The target is a BadM/Rrf2 family transcriptional regulator from Sulfobacillus: MFKLSSGFKSGLRILALLGESPLGTPVSISVMTPRLGLSDKYLEQLLMILKRAGLVRSTRGANGGFTLARPAEDISLLDIMKALQGPIEFCDCGHQECQDCVRPEIWKALELCVGNTLASISLAHLISQESFHVMAHSVVLPDAPVWRDGAGI

The starting design is a 67-residue minibinder: SDAEEEEERRAVAWVRRAERAALRAAARFKRRYGISDKTYNKARRNLIQAFSAVVRILRRRRGDDDQ

This is the structural model for those sequences.
Amino acid sequence: MFKLSSGFKSGLRILALLGESPLGTPVSISVMTPRLGLSDKYLEQLLMILKRAGLVRSTRGANGGFTLARPAEDISLLDIMKALQGPIEFCDCGHQECQDCVRPEIWKALELCVGNTLASISLAHLISQESFHVMAHSVVLPDAPVWRDGAGI
Amino acid sequence: SDAEEEEERRAVAWVRRAERAALRAAARFKRRYGISDKTYNKARRNLIQAFSAVVRILRRRRGDDDQ
Repeated sequence: MFKLSSGFKSGLRILALLGESPLGTPVSISVMTPRLGLSDKYLEQLLMILKRAGLVRSTRGANGGFTLARPAEDISLLDIMKALQGPIEFCDCGHQECQDCVRPEIWKALELCVGNTLASISLAHLISQESFHVMAHSVVLPDAPVWRDGAGI
Repeated sequence: SDAEEEEERRAVAWVRRAERAALRAAARFKRRYGISDKTYNKARRNLIQAFSAVVRILRRRRGDDDQ
């Protein structure tokens, strides 16, 4: 069953906070903690995950802290989902080779529709820094006849 | 109320079109491949929940009423 984890929600709030700061201006954990209502330990764990996924960068020194690793318009909801929650899966079995799945390609096509939608929405849009648009070079939602009978959109 | 409301409407409309397309594809797959009602209903629920979650994310950029 598809569900947004608490880790995803918290990580999104961290990334939104970092994106609202001027580009390249680090935000310290001491600034983040009271604004997010997270413990220092949990915030550090999430920041490490985001750093390993290439979504945040750390900077040392007296003015150090964390920044987005790339512009908010180049970070999609799919990037965030993959980092904090893992791949999108609709099958209950949890196994790629489960023989009880009648048509695994059907599940993949539906998961791709959700994944393409997430890939099309940027962090910049979420923090009101950019008008909504489909992110360039995202896998476009299939307008293709496989599931829309050839109607575009 | 303003430009932000219009932006939200466009984003939500885009997501709703994607949702409708995915639901039509699932229904077509059920018919064509003889997918059981149990499997089909699970897939349909998962799709609705996934797209609803995306819509909730889009709406939260203006407010924070649930999370």

The binder's two helices lie against a largely hydrophobic helical face of the target, running from Ile106 and Trp107 through Leu110, Val114 and Thr117 to Leu118. Binder helix 2 also reaches the target's N-terminus and Phe90. All structures and binding effects here are computed from models, not measured.

Each variant is compared with the reference, meaning the best design so far. Edited residues always belong to the binder, and the partners they touch belong to the target.

## Variant 1: positions 49 and 54

Helix 2 takes aspartate in place of Gln49, which rests on target Met1, and isoleucine in place of Val54, which touches Leu118. Predicted affinity rises sharply. Ile54 reaches Thr117 as well as Leu118, while Asp49 only grazes Met1 and Phe2. Fuller hydrophobic packing may explain the gain, though neither edit is tested alone. Both carry forward.

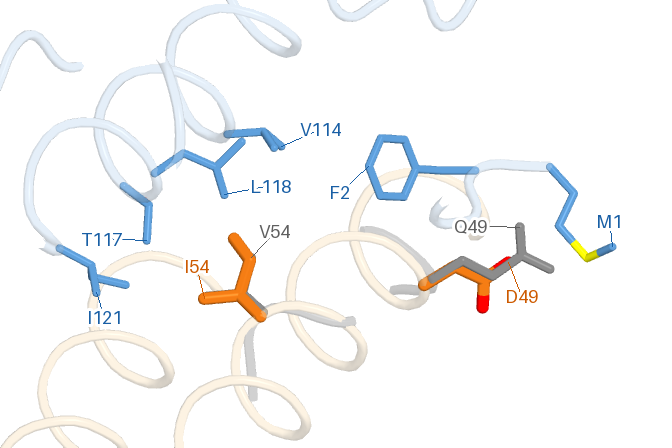
Isoleucine in place of Val54 and aspartate in place of Gln49 (old side chains gray, new orange), with target Met1, Phe2, Thr117 and Leu118 in blue. These views use one predicted model apiece and draw its polar contacts as dashes; the text follows the consensus of the predictions, so the two can differ.

## Variant 2: position 54

Tyrosine goes in place of Ile54, which sits against target Thr117 and Leu118. This scores far below the reference and yields no reliable pose. The aromatic ring is probably too bulky for this space.

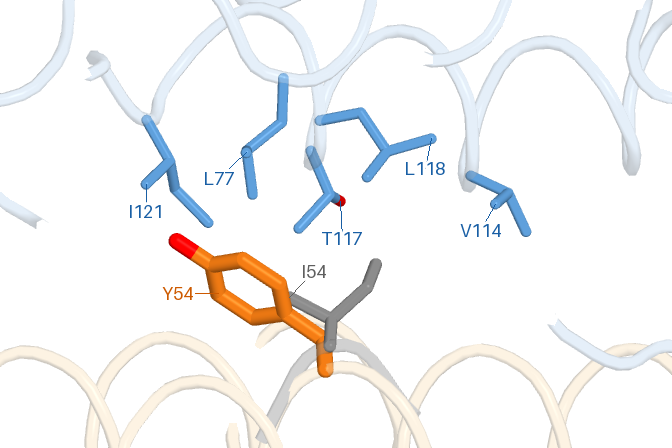
Tyrosine in place of Ile54, overlaid on the earlier pose near target Leu77, Thr117 and Leu118.

## Variant 3: positions 28 and 46

Isoleucine goes in place of both Arg28, which has no consistent partner, and Asn46, which hydrogen-bonds to the backbone of target Phe2 and Phe90. The pair is predicted to bind worse. Ile28 stays unengaged, and Ile46 touches Phe90 and Trp107 but cannot make those bonds, a likely cost. Helix 1 also loses contacts with Ile106 and Leu110.

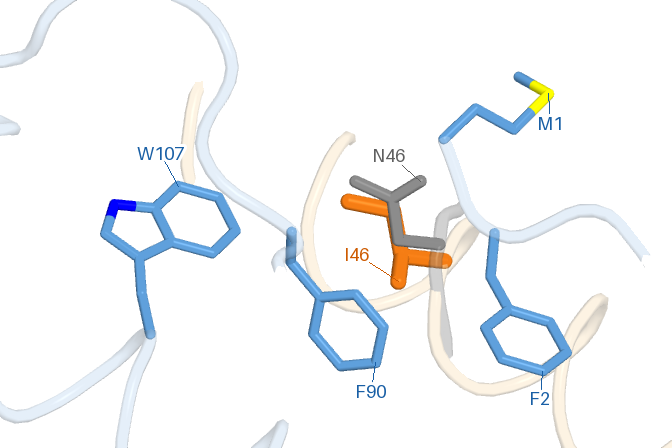
Isoleucine in place of Asn46, with target Phe2, Phe90 and Trp107.

## Variant 4: position 24

The edit is proline in place of Arg24, a helix 1 residue with no lasting target contact. The calculation strongly disfavors it, and the binder's placement becomes uncertain. Proline lacks the backbone NH needed for helical hydrogen bonding, so it probably disrupts the helix.

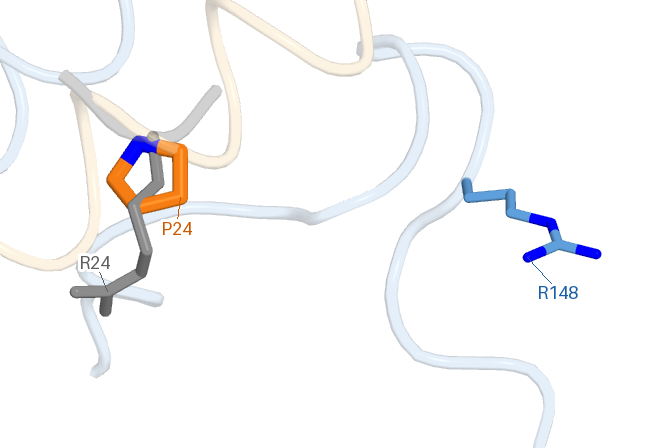
Proline in place of Arg24, with target Arg148.

## Variant 5: position 25

Helix 1 gets leucine in place of Ala25, which touches target Pro142. The result is a much better predicted binder and becomes the reference. Leu25 meets Leu110, suggesting that the longer side chain extends the central hydrophobic packing.

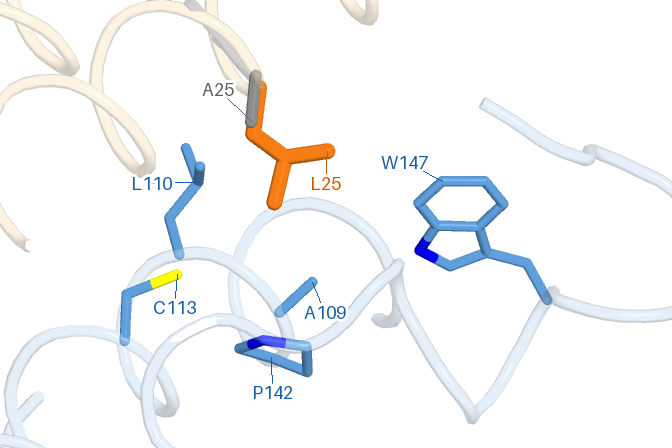
Leucine in place of Ala25, with target Leu110, Pro142 and Trp147.

## Variant 6: positions 14 and 25

This variant has phenylalanine in place of Trp14 and serine in place of Leu25. Trp14 hydrogen-bonds to target Ser120 and lies against Phe132 and Val134, while Leu25 touches Leu110. Predicted affinity falls steeply. Phe14 keeps those neighbors without the hydrogen bond, and Ser25 touches Leu141 instead of Leu110. Either loss could matter.

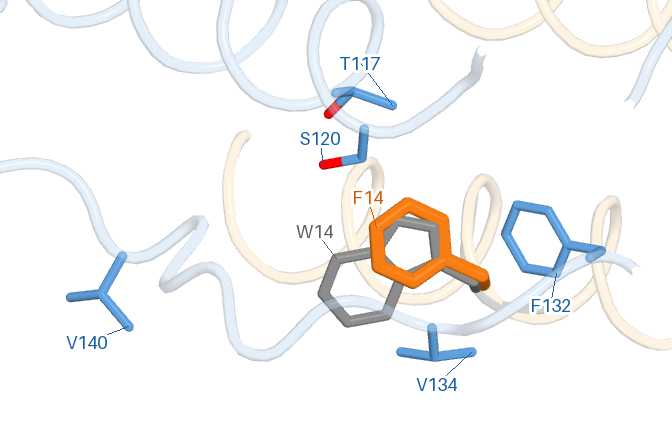
Phenylalanine in place of Trp14, with target Ser120, Phe132 and Val134.

## Variant 7: position 49

Isoleucine goes in place of Asp49, which only brushes target Met1 and Phe2. It scores below the reference. Ile49 sits more firmly on both, while binder Arg45 loses Met1. The contacts do not clearly explain the decline.

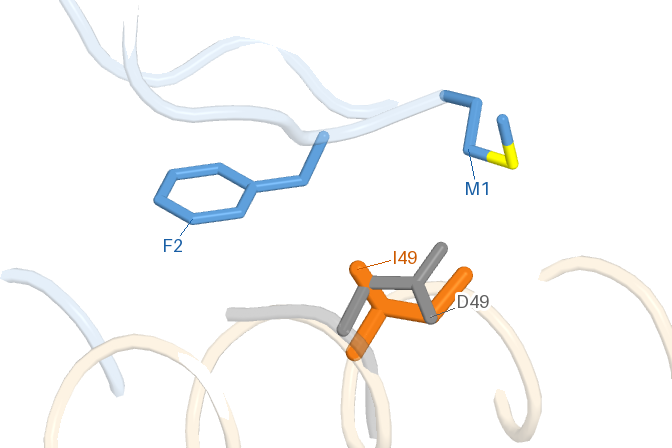
Isoleucine in place of Asp49, beside target Met1 and Phe2.

## Variant 8: positions 7 and 18

Helix 1 takes alanine in place of Glu7, which touches target Ser131 and hydrogen-bonds to the Phe132 backbone, and arginine in place of Ala18, which hardly reaches Thr117. The calculation favors the pair, and both edits are kept.

Arg18 hydrogen-bonds to Thr117, and Ala7 rests on Phe132. The pose also shifts: binder Arg10 gains Ala136 and His137, while binder Trp14 leaves Phe132 and Val134. The benefit may come from the new bond, the repositioning or both.

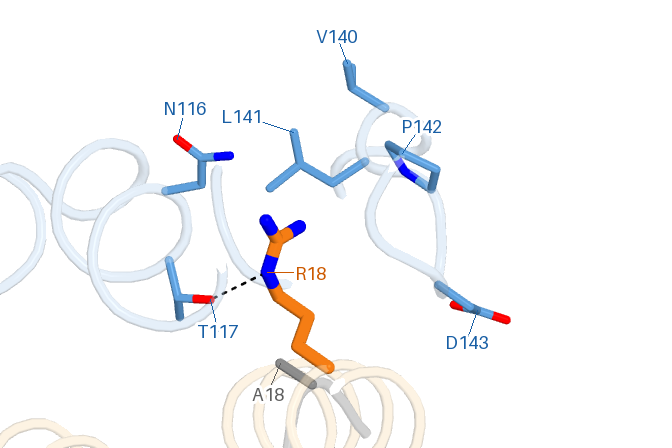
Arginine in place of Ala18, with target Asn116, Thr117 and Asp143.

## Variant 9: positions 47 and 61

Proline goes in place of Leu47, which contacts target Phe90 and Leu110, and alanine in place of Arg61, a loop residue that touches Leu126 and Phe132 and hydrogen-bonds to Gln129. This is predicted to bind far worse, with no dependable pose. Proline within helix 2 is the likelier cause, but the edits are not separated.

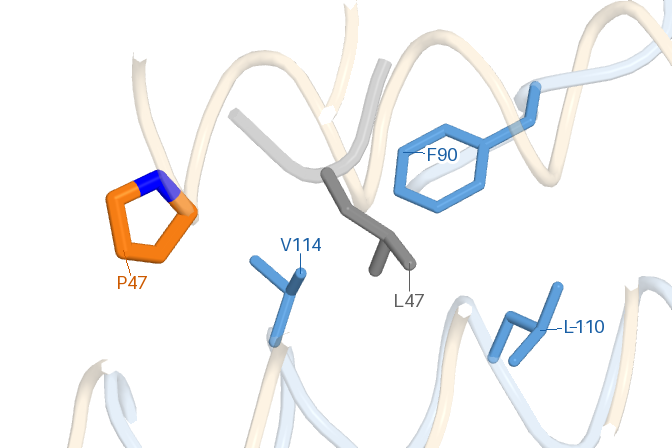
Proline in place of Leu47, overlaid on the earlier pose near target Phe90 and Leu110.

## Variant 10: positions 42 and 61

Here methionine is in place of Lys42, which forms a salt bridge with target Asp92, and phenylalanine in place of Arg61, the partner of Leu126, Gln129 and Phe132. Predicted affinity is about unchanged, so the reference stays. Met42 retains lysine's packing against Met1 and Trp107, and Phe61 meets Leu12, Ala16 and Leu126. New packing may offset the lost polar interactions.

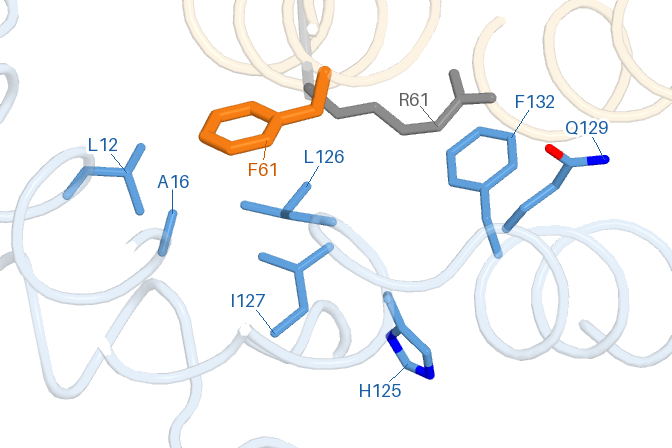
Phenylalanine in place of Arg61, with target Leu12, Ala16 and Leu126.

## Variant 11: position 42

Histidine goes in place of Lys42, which contacts target Met1, Asp92 and Trp107. It scores about level with the reference and is not kept. His42 holds Trp107 and hydrogen-bonds to the Phe90 backbone, so the salt bridge appears replaceable.

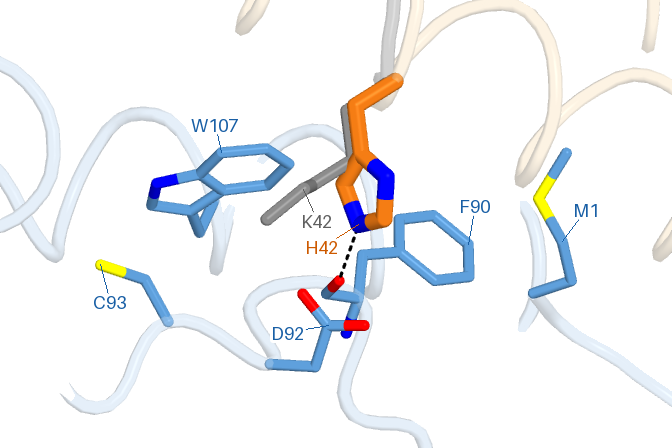
Histidine in place of Lys42, with target Phe90, Asp92 and Trp107.

## Variant 12: positions 45 and 47

Helix 2 gets valine in place of both Arg45, which touches target Met1, and Leu47, which touches Phe90 and Leu110. The calculation shows no real preference, and the reference stands. Val45 keeps Met1 and Val47 keeps Leu110. Binder Ala50 picks up Phe90, perhaps compensating for the shorter side chain.

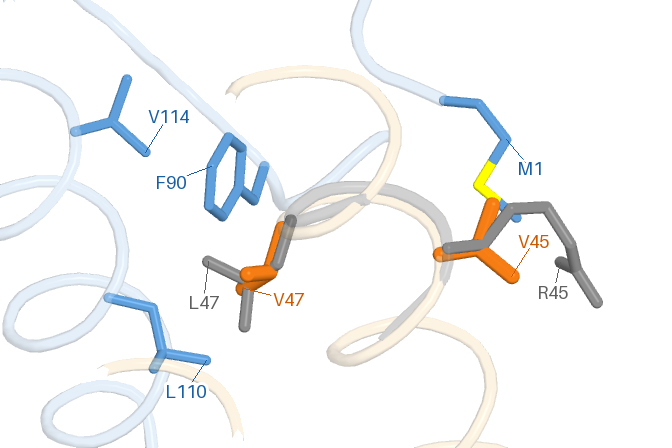
Valine in place of Leu47 and Arg45, with target Met1, Phe90 and Leu110.

## Variant 13: positions 42 and 47

Glutamate goes in place of Lys42, the partner of target Asp92, with valine again in place of Leu47, beside Phe90 and Leu110. Predicted binding holds roughly steady, and neither edit is kept. Val47 behaves as before. Glu42 puts a negative charge near Asp92 but still touches Trp107, suggesting that charge matters little here.

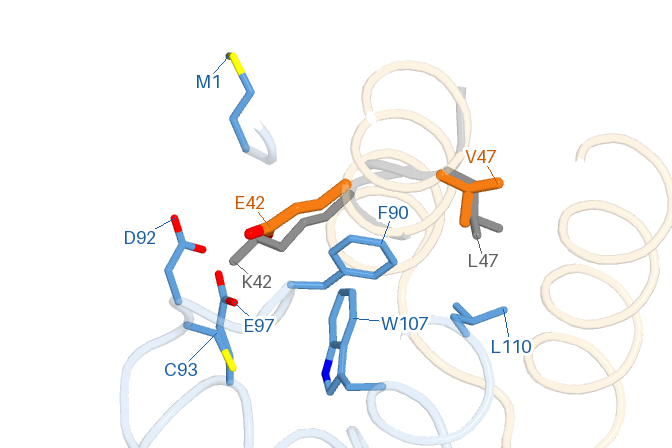
Glutamate in place of Lys42 and valine in place of Leu47, with target Asp92, Trp107 and Leu110.

## Variant 14: positions 21 and 49

The edits are tyrosine in place of Ala21, which skims target Ala144, and leucine in place of Asp49, now resting on Phe2. The variant scores about the same as the reference, which is retained. Tyr21 reaches Cys113 and Pro145, and Leu49 touches Met1. Both edits could be neutral, or their effects could cancel.

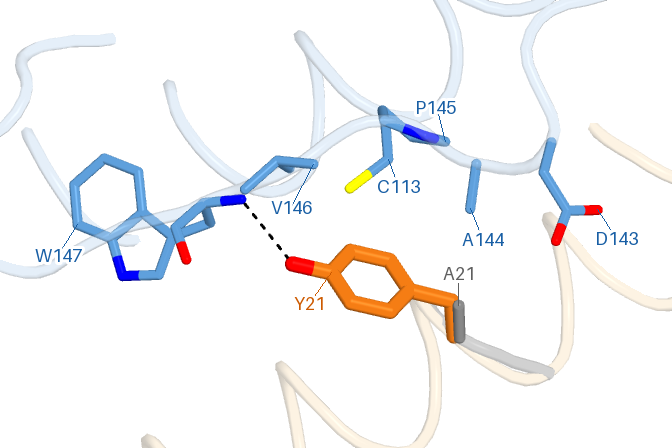
Tyrosine in place of Ala21, with target Cys113, Ala144 and Pro145.

## Variant 15: positions 46 and 50

Lysine goes in place of Asn46, which bonds to the backbone of target Phe2 and Phe90, and phenylalanine in place of Ala50, which touches Phe2 and Val114. This is a poorer predicted binder. Phe50 adds Ile88 and Leu118, while Lys46 bonds to the Glu89 backbone instead. Losing asparagine's bonds may again be costly, though the ring could also crowd the interface.

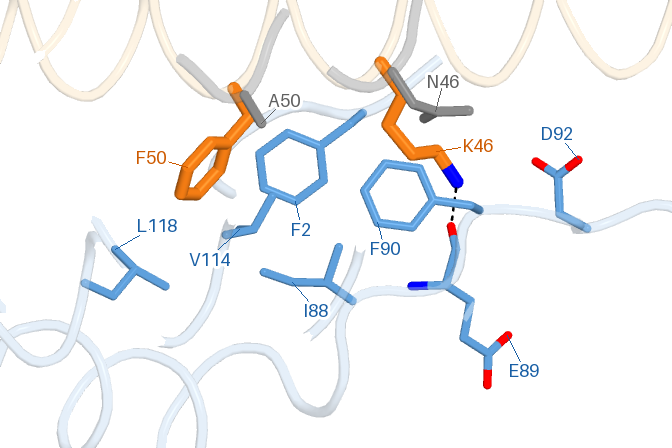
Lysine in place of Asn46 and phenylalanine in place of Ala50, with target Phe2, Glu89, Phe90 and Val114.

## Variant 16: position 51

Valine goes in place of Phe51, which spans target Cys113, Val114 and Thr117 from helix 2. Predicted affinity falls sharply, and no trustworthy pose emerges. The smaller side chain probably leaves a cavity at the center of the interface.

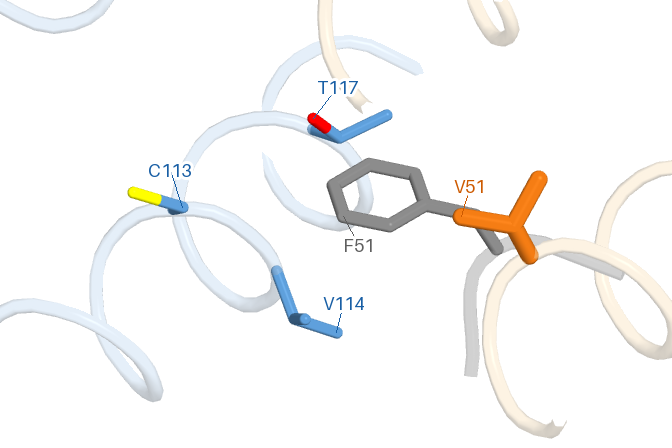
Valine in place of Phe51, overlaid on the earlier pose near target Cys113, Val114 and Thr117.

## Variant 17: positions 22 and 62

Leucine goes in place of Ala22, which faces target Cys113, and valine in place of Arg62, a loop residue without a regular partner. The pair scores far below the reference. Leu22 adds Pro145, and Val62 meets Leu12, Arg13 and Ala16. However, binder Ala26 loses Leu110 and binder Phe29 loses Ala109, so leucine may wedge helix 1 away from the target.

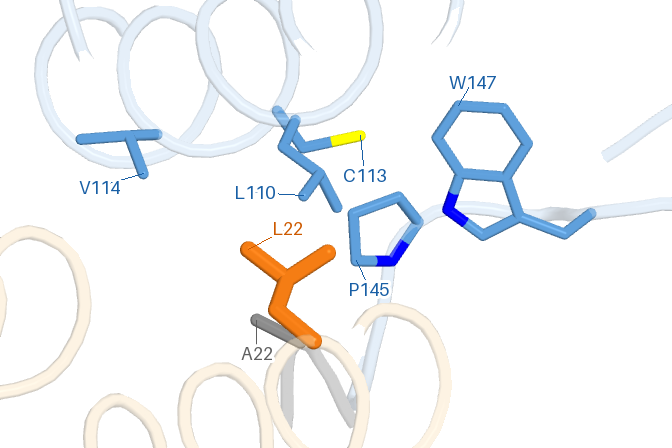
Leucine in place of Ala22, with target Leu110, Cys113 and Pro145.

## What the predictions favor

The best design is variant 8, which carries Ala7, Arg18, Leu25, Asp49 and Ile54 and is predicted to bind far better than the start: SDAEEEAERRAVAWVRRRERAALRLAARFKRRYGISDKTYNKARRNLIDAFSAIVRILRRRRGDDDQ

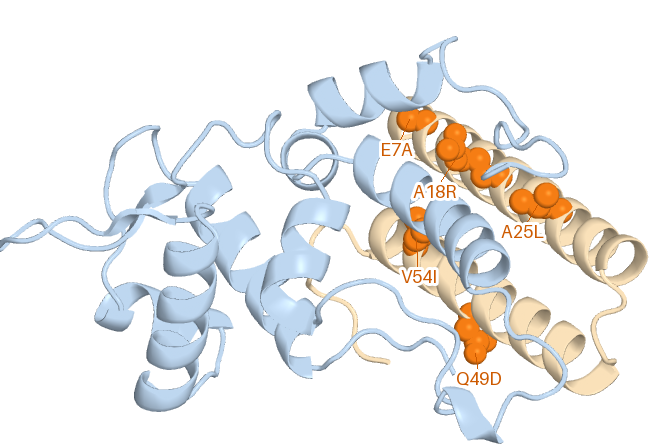
The final complex, with the target pale blue, the binder pale orange and side chains that differ from the start as orange spheres.

The predictions favor hydrophobic side chains sized to fit the target's face from Leu110 to Leu118. On the binder, that means leucine at 25, a large ring at 51 and a branched aliphatic residue such as isoleucine at 54. Paired edits suggest, less firmly, keeping positions 22 and 50 small.

Around this core, the favored design uses Asn46 to hydrogen-bond to the target's backbone, Arg18 to bond to Thr117 and Trp14 to provide broad packing, although none is tested in isolation. Binder position 42 accepts varied chemistry, with every version tried still touching Trp107. Position 47 appears to tolerate valine, and 49 prefers aspartate to isoleucine.

The calculation argues against proline within either helix, tyrosine at 54 and shrinking Phe51. It also cautions against adding bulk just to gain contacts, since several variants reach new target residues without any rise in predicted affinity.